Substitutions in a minibinder against a FAS1 domain-containing protein

The target is a bacterial FAS1 domain-containing protein.

Target sequence: MFKTTFAGAAIALALATPALSNGTDDKTIVDIAAEDGRFTTLVAAVSAAGLADTLSGDGPFTVFAPTDDAFAALPEGTVEGLLNDIPTLTSILTYHVVPGAVMSGDLSDGMMPETVNGQTVTIGVDGGVTVNDATVIIADIEASNGVIHVIDSVILPE

Starting binder, the first reference: FEEIEELIKKIEEILDSPDAKEKIEELKSLARKLFKAILKKQRENKGDPEAERQLKIYYKEFIVLYLKVLKIEKEIEEEEEDE

Structure prediction before any mutation:
């Protein structure tokens, strides 16, 4: 009955979240991607699937963000088909999201983090960072609610 | 949302024309304007379910148009590499 020590108000106010929210950037992952100009397709797809509010939330999230060129490299008609199949589009988009703020320095070769989709990706760290078959071309873009890693191709769940 | 619809129509007209490659820089500029217009309306109408539903439709239309623009740009780049 004397255990208010877990009230945690001081621990919650230990401020990990406020410091993360105000640390290096006031912009969420979605804000950064929208302003960059290289991720226009990704932001539009996330918004069309109704995920923009989720990815603007508290997180933290790690997003493996394909460039516009990565989307354009998909077989013709692929993205158009997904726009008519929002559940599948959502599955693919959430496959690019890993819970937590995972910096490139936290990655180990052969690591298999679970995505928001529920399936794992396979990390390669040998002379560069890969996620499945995609190469991370820019790592460790910090946002208020997580981390962006730029990849050169779209990764697809099983 | 008249601005969004006008931009969509203009991009479609250029994409359907035989001189789309000659107008690639105009297409890229219009696509950028369209994306920014939809994004602006999304921010202005946050919390309005009907507006959010319509904006999702506009984002889908944007993606279809933008991928066509990127395909044309890639074709031009490949032609330049063939010299």
């Amino acid at each position: 009955m004397f255990k208010t020590t877990f009230a945690g108000a001081a621990i919650a106010l230990a401020l990990a979240t406020p410091a993360l929210s105000n640390g290096t950037d006031d912009k969420t992952i979605v804000d950064i991607a929208a302003e960059d100009g290289r991720f226009t397709t990704l932001v539009a797809a996330v918004s069309a699937a109704g995920l923009a509010d989720t990815l603007s939330g508290d997180g933290p999230f790690t997003v493996f963000a394909p460039t516009d060129d990565a989307f354009a490299a998909l077989p013709e008609g692929t993205v158009e088909g997904l726009l008519n199949d929002i559940p599948t589009l959502t599955s693919i988009l959430t496959y690019h999201v890993v819970p937590g703020a995972v910096m490139s320095g936290d990655l180990s070769d052969g690591m298999m983090p679970e995505t928001v989709n529920g399936q794992t990706v396979t990390i390669g760290v040998d002379g560069g960072v890969t996620v499945n078959d995609a190469t991370v071309i820019i790592a460790d873009i910090e946002a208020s609610n997580g981390v962006i890693h730029v990849i050169d191709s779209v990764i697809l769940p099983e | 949302f008249e601005e969004i619809e006008e931009l969509i129509k203009k991009i479609e007209e250029i994409l359907d024309s035989p001189d789309a490659k000659e107008k690639i820089e105009e297409l890229k500029s219009l696509a950028r304007k369209l994306f920014k217009a939809i994004l602006k309306k999304q921010r202005e109408n946050k919390g309005d379910p009907e507006a959010e539903r319509q904006l999702k439709i506009y984002y889908k239309e944007f993606i279809v148009l933008y991928l066509k623009v990127l395909k044309i740009e890639k074709e031009i780049e490949e032609e330049e590499e063939d010299e």

All structures and binding effects described here are computed predictions, not measurements.

What happens with Tyr59→Phe and Phe62→Met in the binder's third helix? Tyr59 lies against target Ala44, Ser47 and Ala48, and Phe62 against target Thr40 and Ala44.

Result: The variant is predicted to bind far worse and is dropped. It has no reliable placement on the target. Losing the flat ring at 62 may matter, but the two effects cannot be separated.

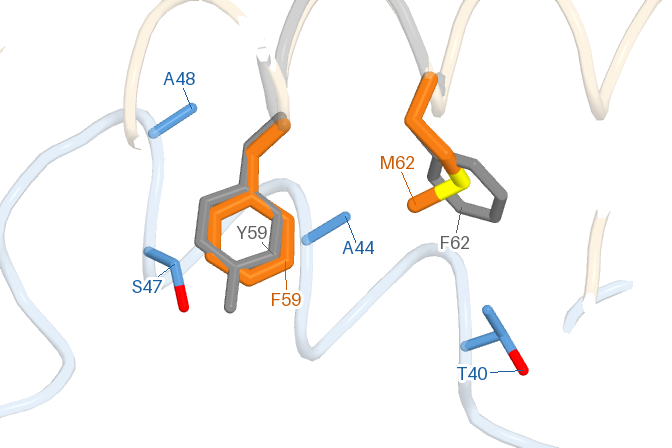
Tyr59→Phe and Phe62→Met are overlaid on the reference pose, with old side chains gray, new ones orange, and target Thr40, Ala44, Ser47 and Ala48 blue. Only one of the repeated predictions is pictured each time, with dashes for its possible hydrogen bonds; only those that persist from model to model count as bonds in the text.

What do Gln42→Ala and Leu67→Val do? Gln42, in the binder's second helix, grazes target Ser47 and Ala52, while Leu67, in the third, rests on target Val79.

Result: The modelled interaction gets much weaker, so the reference stays. Ala42 has no stable contact, and Val67 only brushes Val79. The binder shifts, and its Arg43 loses a salt bridge to target Asp31. Valine may be too short for this hydrophobic contact, though either substitution could be responsible.

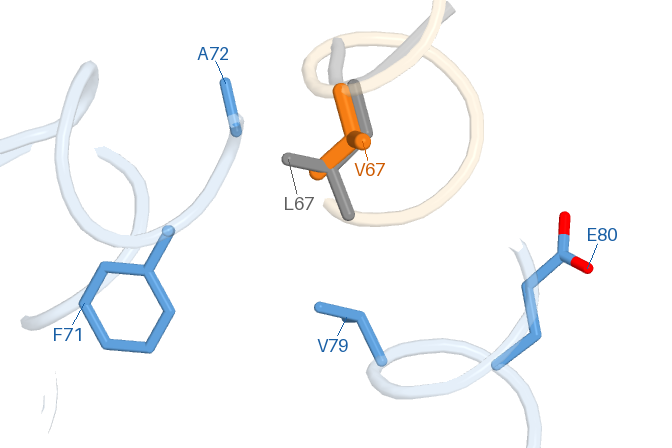
Leu67→Val is shown with target Phe71, Ala72, Val79 and Glu80.

How does Phe35→Met fare alone? This ring in the binder's second helix covers target Ala34, Thr40 and Val43.

Result: The substitution is computed to be strongly unfavorable and is discarded. No dependable pose emerges. Methionine is also hydrophobic, so the patch probably needs the shape of the phenyl ring as well.

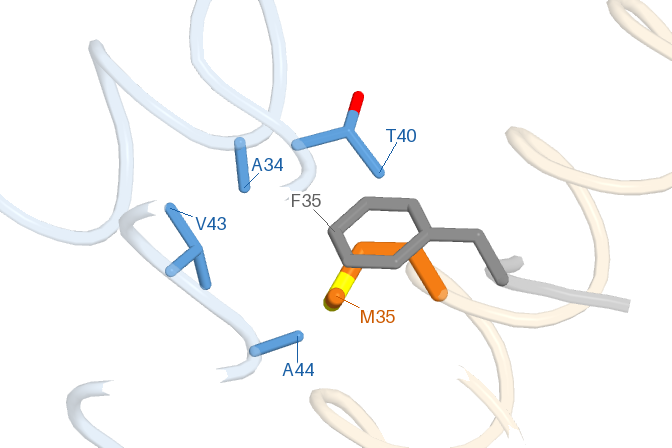
Phe35→Met appears beside target Ala34, Thr40, Val43 and Ala44.

What follows from Lys56→Arg with Tyr59→Phe? Both binder residues touch target Ala48, and Tyr59 also meets target Ala44 and Ser47.

Result: This variant is predicted to bind better and becomes the reference. Both new residues keep the same partners, and binder Lys46 gains a salt bridge to target Asp53. The tyrosine hydroxyl seems dispensable on this alanine-rich surface, which casts suspicion on Phe62→Met in the first variant. Neither substitution can take sole credit here.

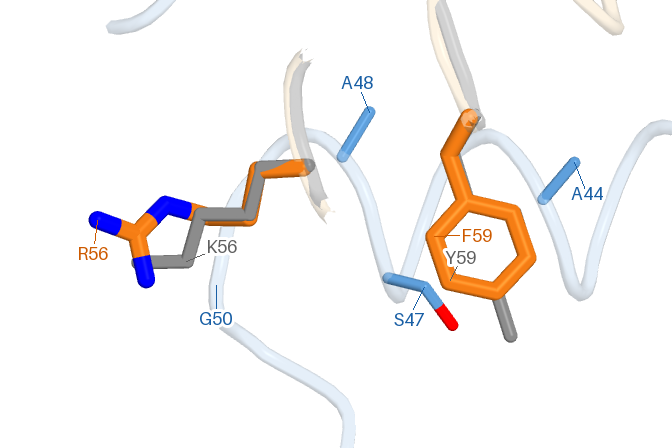
Tyr59→Phe and Lys56→Arg are shown with target Ala44, Ser47, Ala48 and Gly50.

What about Phe59→Gln with Tyr66→Lys? Binder Phe59 covers target Ala44, Ser47 and Ala48. Tyr66, further along the third helix, touches target Thr40 and Asp68 and hydrogen-bonds to the latter.

Result: The modelled interaction gets weaker, and the pair is set aside. Gln59 loses Ala48, while Lys66 leaves Thr40 and forms a salt bridge with Asp68. Nearby packing also rearranges. Placing a polar amide over alanines plausibly costs more than the charge pair returns.

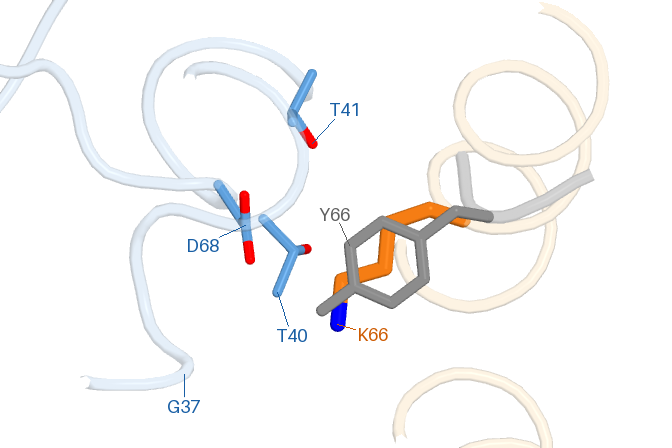
Tyr66→Lys is drawn with target Gly37, Thr40, Thr41 and Asp68.

What does Tyr66→His do alone? It replaces the binder ring that leans on target Thr40 and hydrogen-bonds to target Asp68.

Result: Predicted binding is about the same, and the reference keeps tyrosine. His66 hydrogen-bonds to both Thr40 and Asp68, which may offset the packing lost with the larger ring.

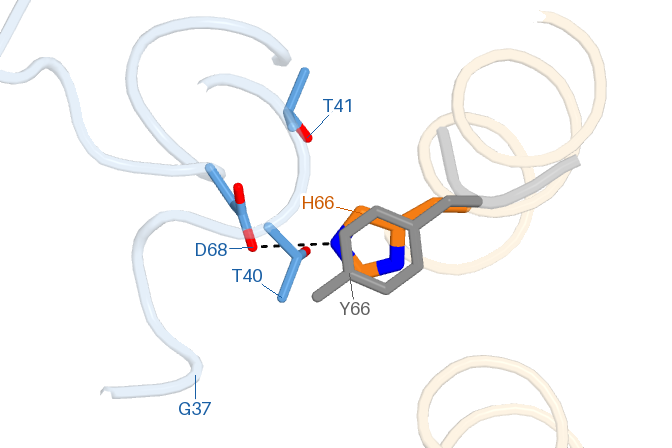
Tyr66→His appears with target Gly37, Thr40, Thr41 and Asp68.

How do Phe35→Asp, Arg56→Ile and Leu67→Phe act together? In the reference, binder Phe35 covers target Ala34, Thr40, Val43 and Ala44, Arg56 touches target Ala48, and Leu67 meets target Val79.

Result: The combination is computed to be highly unfavorable and is dropped. The binder cannot be placed with any certainty. A carboxylate on the largely nonpolar patch under position 35 is a likely cause, though the other substitutions may contribute.

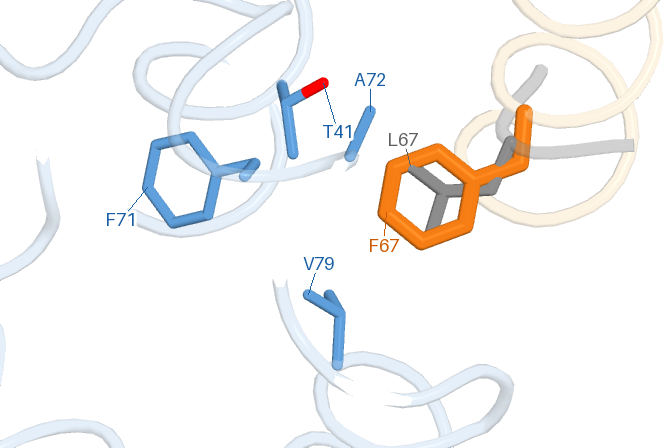
Leu67→Phe is shown with target Thr41, Phe71, Ala72 and Val79.

What comes of Lys60→Asp with Leu67→Phe? Lys60, in the binder's third helix, lies along target Leu83 and Ile86, and Leu67 sits against target Val79.

Result: The variant is predicted to bind much worse, leaving the reference unchanged. There is no trustworthy pose to inspect. Aspartate lacks lysine's long hydrocarbon stem, and phenylalanine may crowd position 67, so either could be at fault.

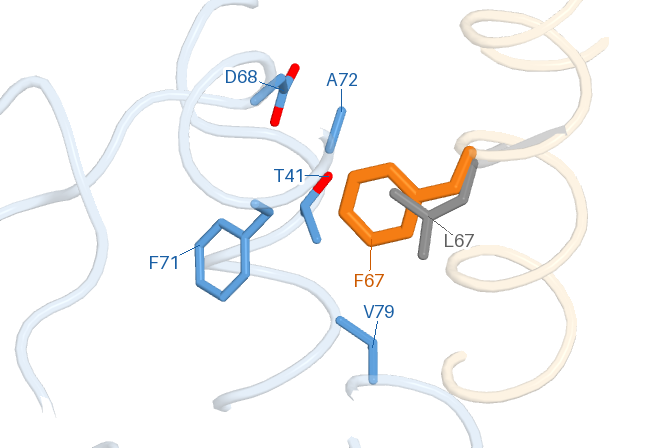
Leu67→Phe is overlaid on the reference pose beside target Thr41, Asp68, Phe71, Ala72 and Val79.

What is the effect of Phe35→Trp? The binder's phenyl ring sits over target Ala34, Thr40, Val43 and Ala44.

Result: The modelled interaction gets far weaker, and Phe35 stays. No convincing bound arrangement is found. With both flexible methionine and bulkier tryptophan disfavored, this site appears selective for size and shape.

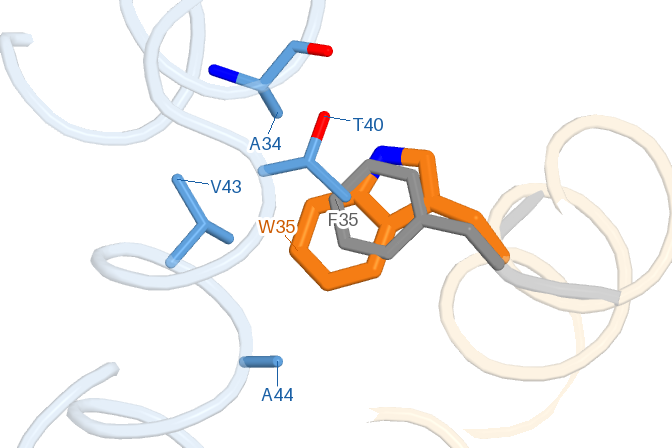
Phe35→Trp is overlaid on the reference pose with target Ala34, Thr40, Val43 and Ala44.

What happens when Gln42→Glu accompanies Tyr66→Lys? Binder Gln42 skims target Ser47, while Tyr66 touches target Thr40 and hydrogen-bonds to target Asp68.

Result: The pair is computed to be favorable, and both enter the reference. Glu42 only grazes target Ser47 and Ala52, while Lys66 forms a salt bridge with Asp68. Binder Ile63 gains target Thr41, binder Leu67 gains target Ala72, and binder Lys60 trades target Ile86 for Ala48, which binder Phe59 releases. The charge pair plausibly helps, although Lys66 is not tested alone. This also points to Gln59 as the liability in the earlier Lys66 variant.

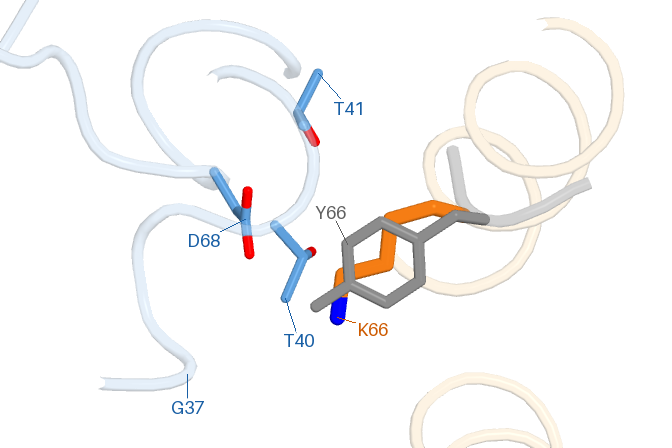
Tyr66→Lys is shown beside target Gly37, Thr40, Thr41 and Asp68.

How does Arg56→Ile fare by itself? The binder's arginine rests against target Ala48.

Result: The modelled interaction is essentially unchanged, so Arg56 remains. Isoleucine touches Ala48 too, suggesting that this contact does not need a positive charge.

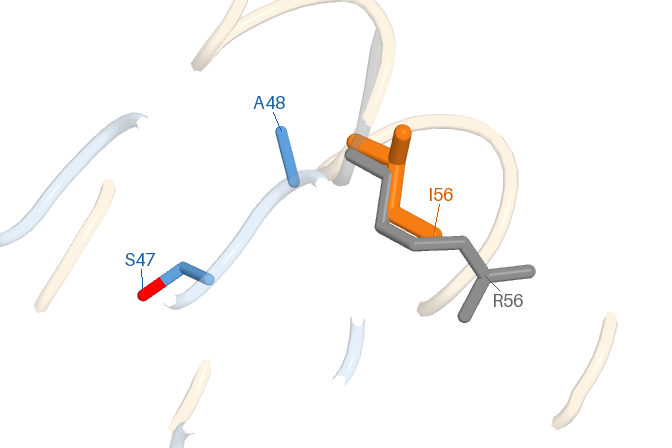
Arg56→Ile appears with target Ser47 and Ala48.

What do Arg56→Tyr and Leu67→Asn bring? Binder Arg56 touches target Ala48, and Leu67 now nestles among target Phe71, Ala72 and Val79.

Result: This variant is predicted to bind far worse and is discarded. Its pose is too uncertain for contacts to be read. Asparagine probably suits those hydrophobic neighbors poorly, although a cost from Tyr56 cannot be excluded.

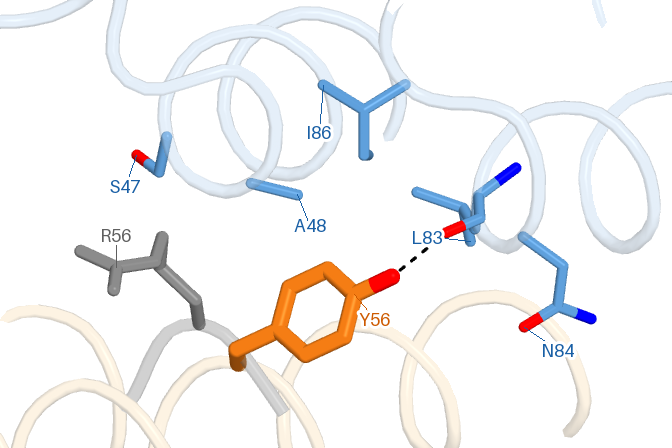
Arg56→Tyr is drawn with target Ser47, Ala48, Leu83, Asn84 and Ile86.

What about Glu83→Gln, at the binder's C-terminus? The glutamate has no lasting contact with the target.

Result: The modelled interaction gets stronger, and Gln83 joins the reference. It has no lasting contact either, so contacts do not explain the gain. Removing a negative charge might ease repulsion from an acidic target.

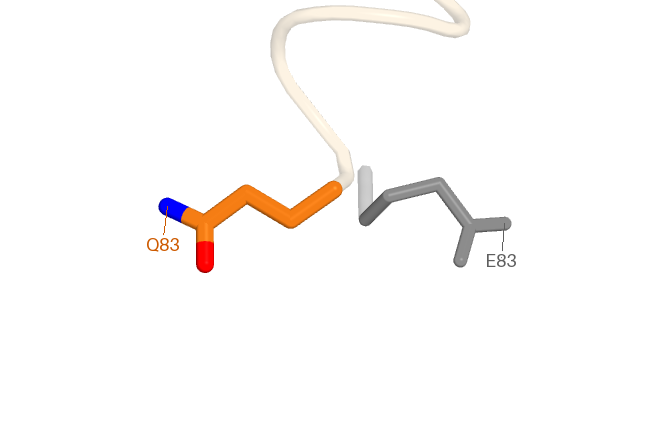
Glu83→Gln is shown with no target residue near enough to draw.

How does the binder respond to Phe35→Val, Arg53→Met and Lys60→Met? Its Phe35 covers target Ala34, Thr40 and Val43, and its Arg53 has no stable partner on the target. Lys60 touches target Ala48 and Leu83, hydrogen-bonding to the Leu83 backbone.

Result: The set is computed to be very unfavorable and is not kept. Val35 reaches only Thr40, and Met53 stays unengaged. Met60 touches target Ala48, Leu83 and Ile86 but lacks the hydrogen bond. Reduced coverage at 35 fits the earlier losses there, and the missing bond may add to it.

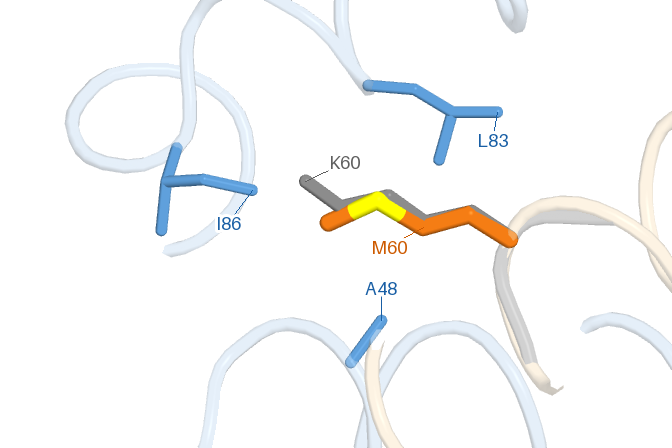
Lys60→Met is shown with target Ala48, Leu83 and Ile86, the old binder overlaid on the new pose.

What follows from Lys10→Arg, Leu70→Met and Asp82→Asn? Leu70, in the binder's third helix, meets target Asp68 and Ala72. Lys10, in the first helix, and Asp82, ending the third, make no persistent target contact.

Result: The variant is predicted to bind better and becomes the reference. Met70 keeps both partners and adds target Asp69, while Arg10 and Asn82 remain unengaged. Methionine's longer reach may help, as may the removal of another negative charge.

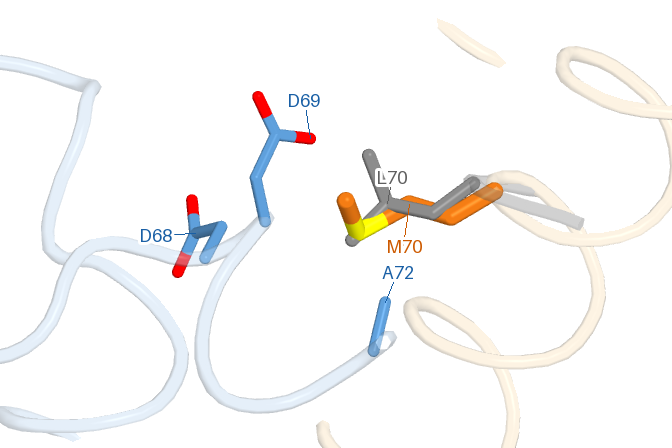
Leu70→Met appears with target Asp68, Asp69 and Ala72.

What do Glu12→Arg and Ile76→Val do? These residues, in the binder's first and third helices, have no regular contact with the target.

Result: Predicted binding stays about level, and the reference stands. Neither new residue engages the target. Making the binder less negative evidently does not help in every case.

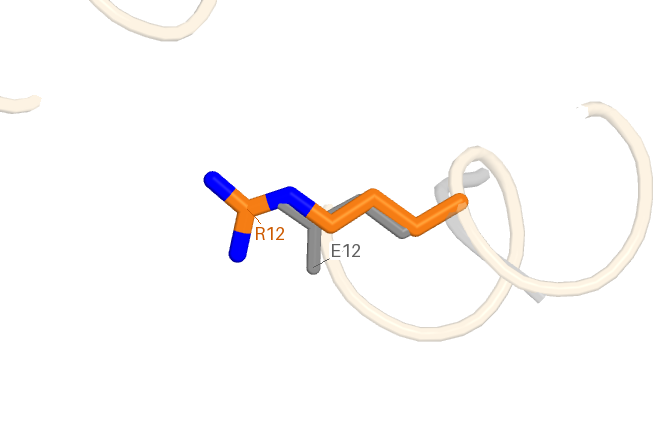
Glu12→Arg is shown with no target residue within drawing range.

The best design overall carries Lys10→Arg, Gln42→Glu, Lys56→Arg, Tyr59→Phe, Tyr66→Lys, Leu70→Met, Asp82→Asn and Glu83→Gln. It is predicted to bind far better than the start, with a confidently modelled interface.

Final sequence: FEEIEELIKRIEEILDSPDAKEKIEELKSLARKLFKAILKKERENKGDPEAERQLRIYFKEFIVLKLKVMKIEKEIEEEEENQ

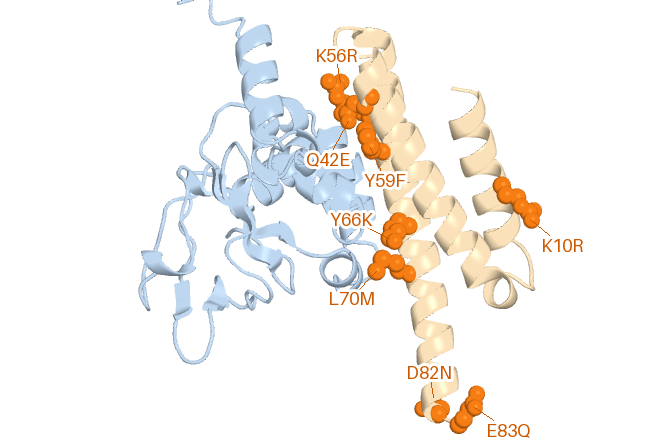
The whole final complex shows the target in pale blue and the binder in pale orange, with side chains that differ from the start as orange spheres.

What does this target want from a binder? The predictions favor well-fitted hydrophobic side chains over its alanine-rich helical surface. Binder Phe35 covers target Ala34, Thr40 and Val43, while binder Phe59, Phe62 and Ile63 surround target Ala44. Leucine at binder position 67 suits target Ala72 and Val79, and methionine at 70 reaches target Asp68, Asp69 and Ala72.

Around this core, the favored design uses lysines. Binder Lys60 lies along target Leu83 and hydrogen-bonds to its backbone, while binder Lys46, Lys66 and Lys71 pair with target Asp53, Asp68 and Glu76, respectively. Binder position 56 accepts arginine or isoleucine, and histidine matches tyrosine at 66.

The predictions argue most clearly against replacing Phe35, even with another hydrophobic residue. They also disfavor glutamine at 59, methionine at 62 and the tested replacements of Lys60 and Leu67, although that evidence comes only from combined substitutions.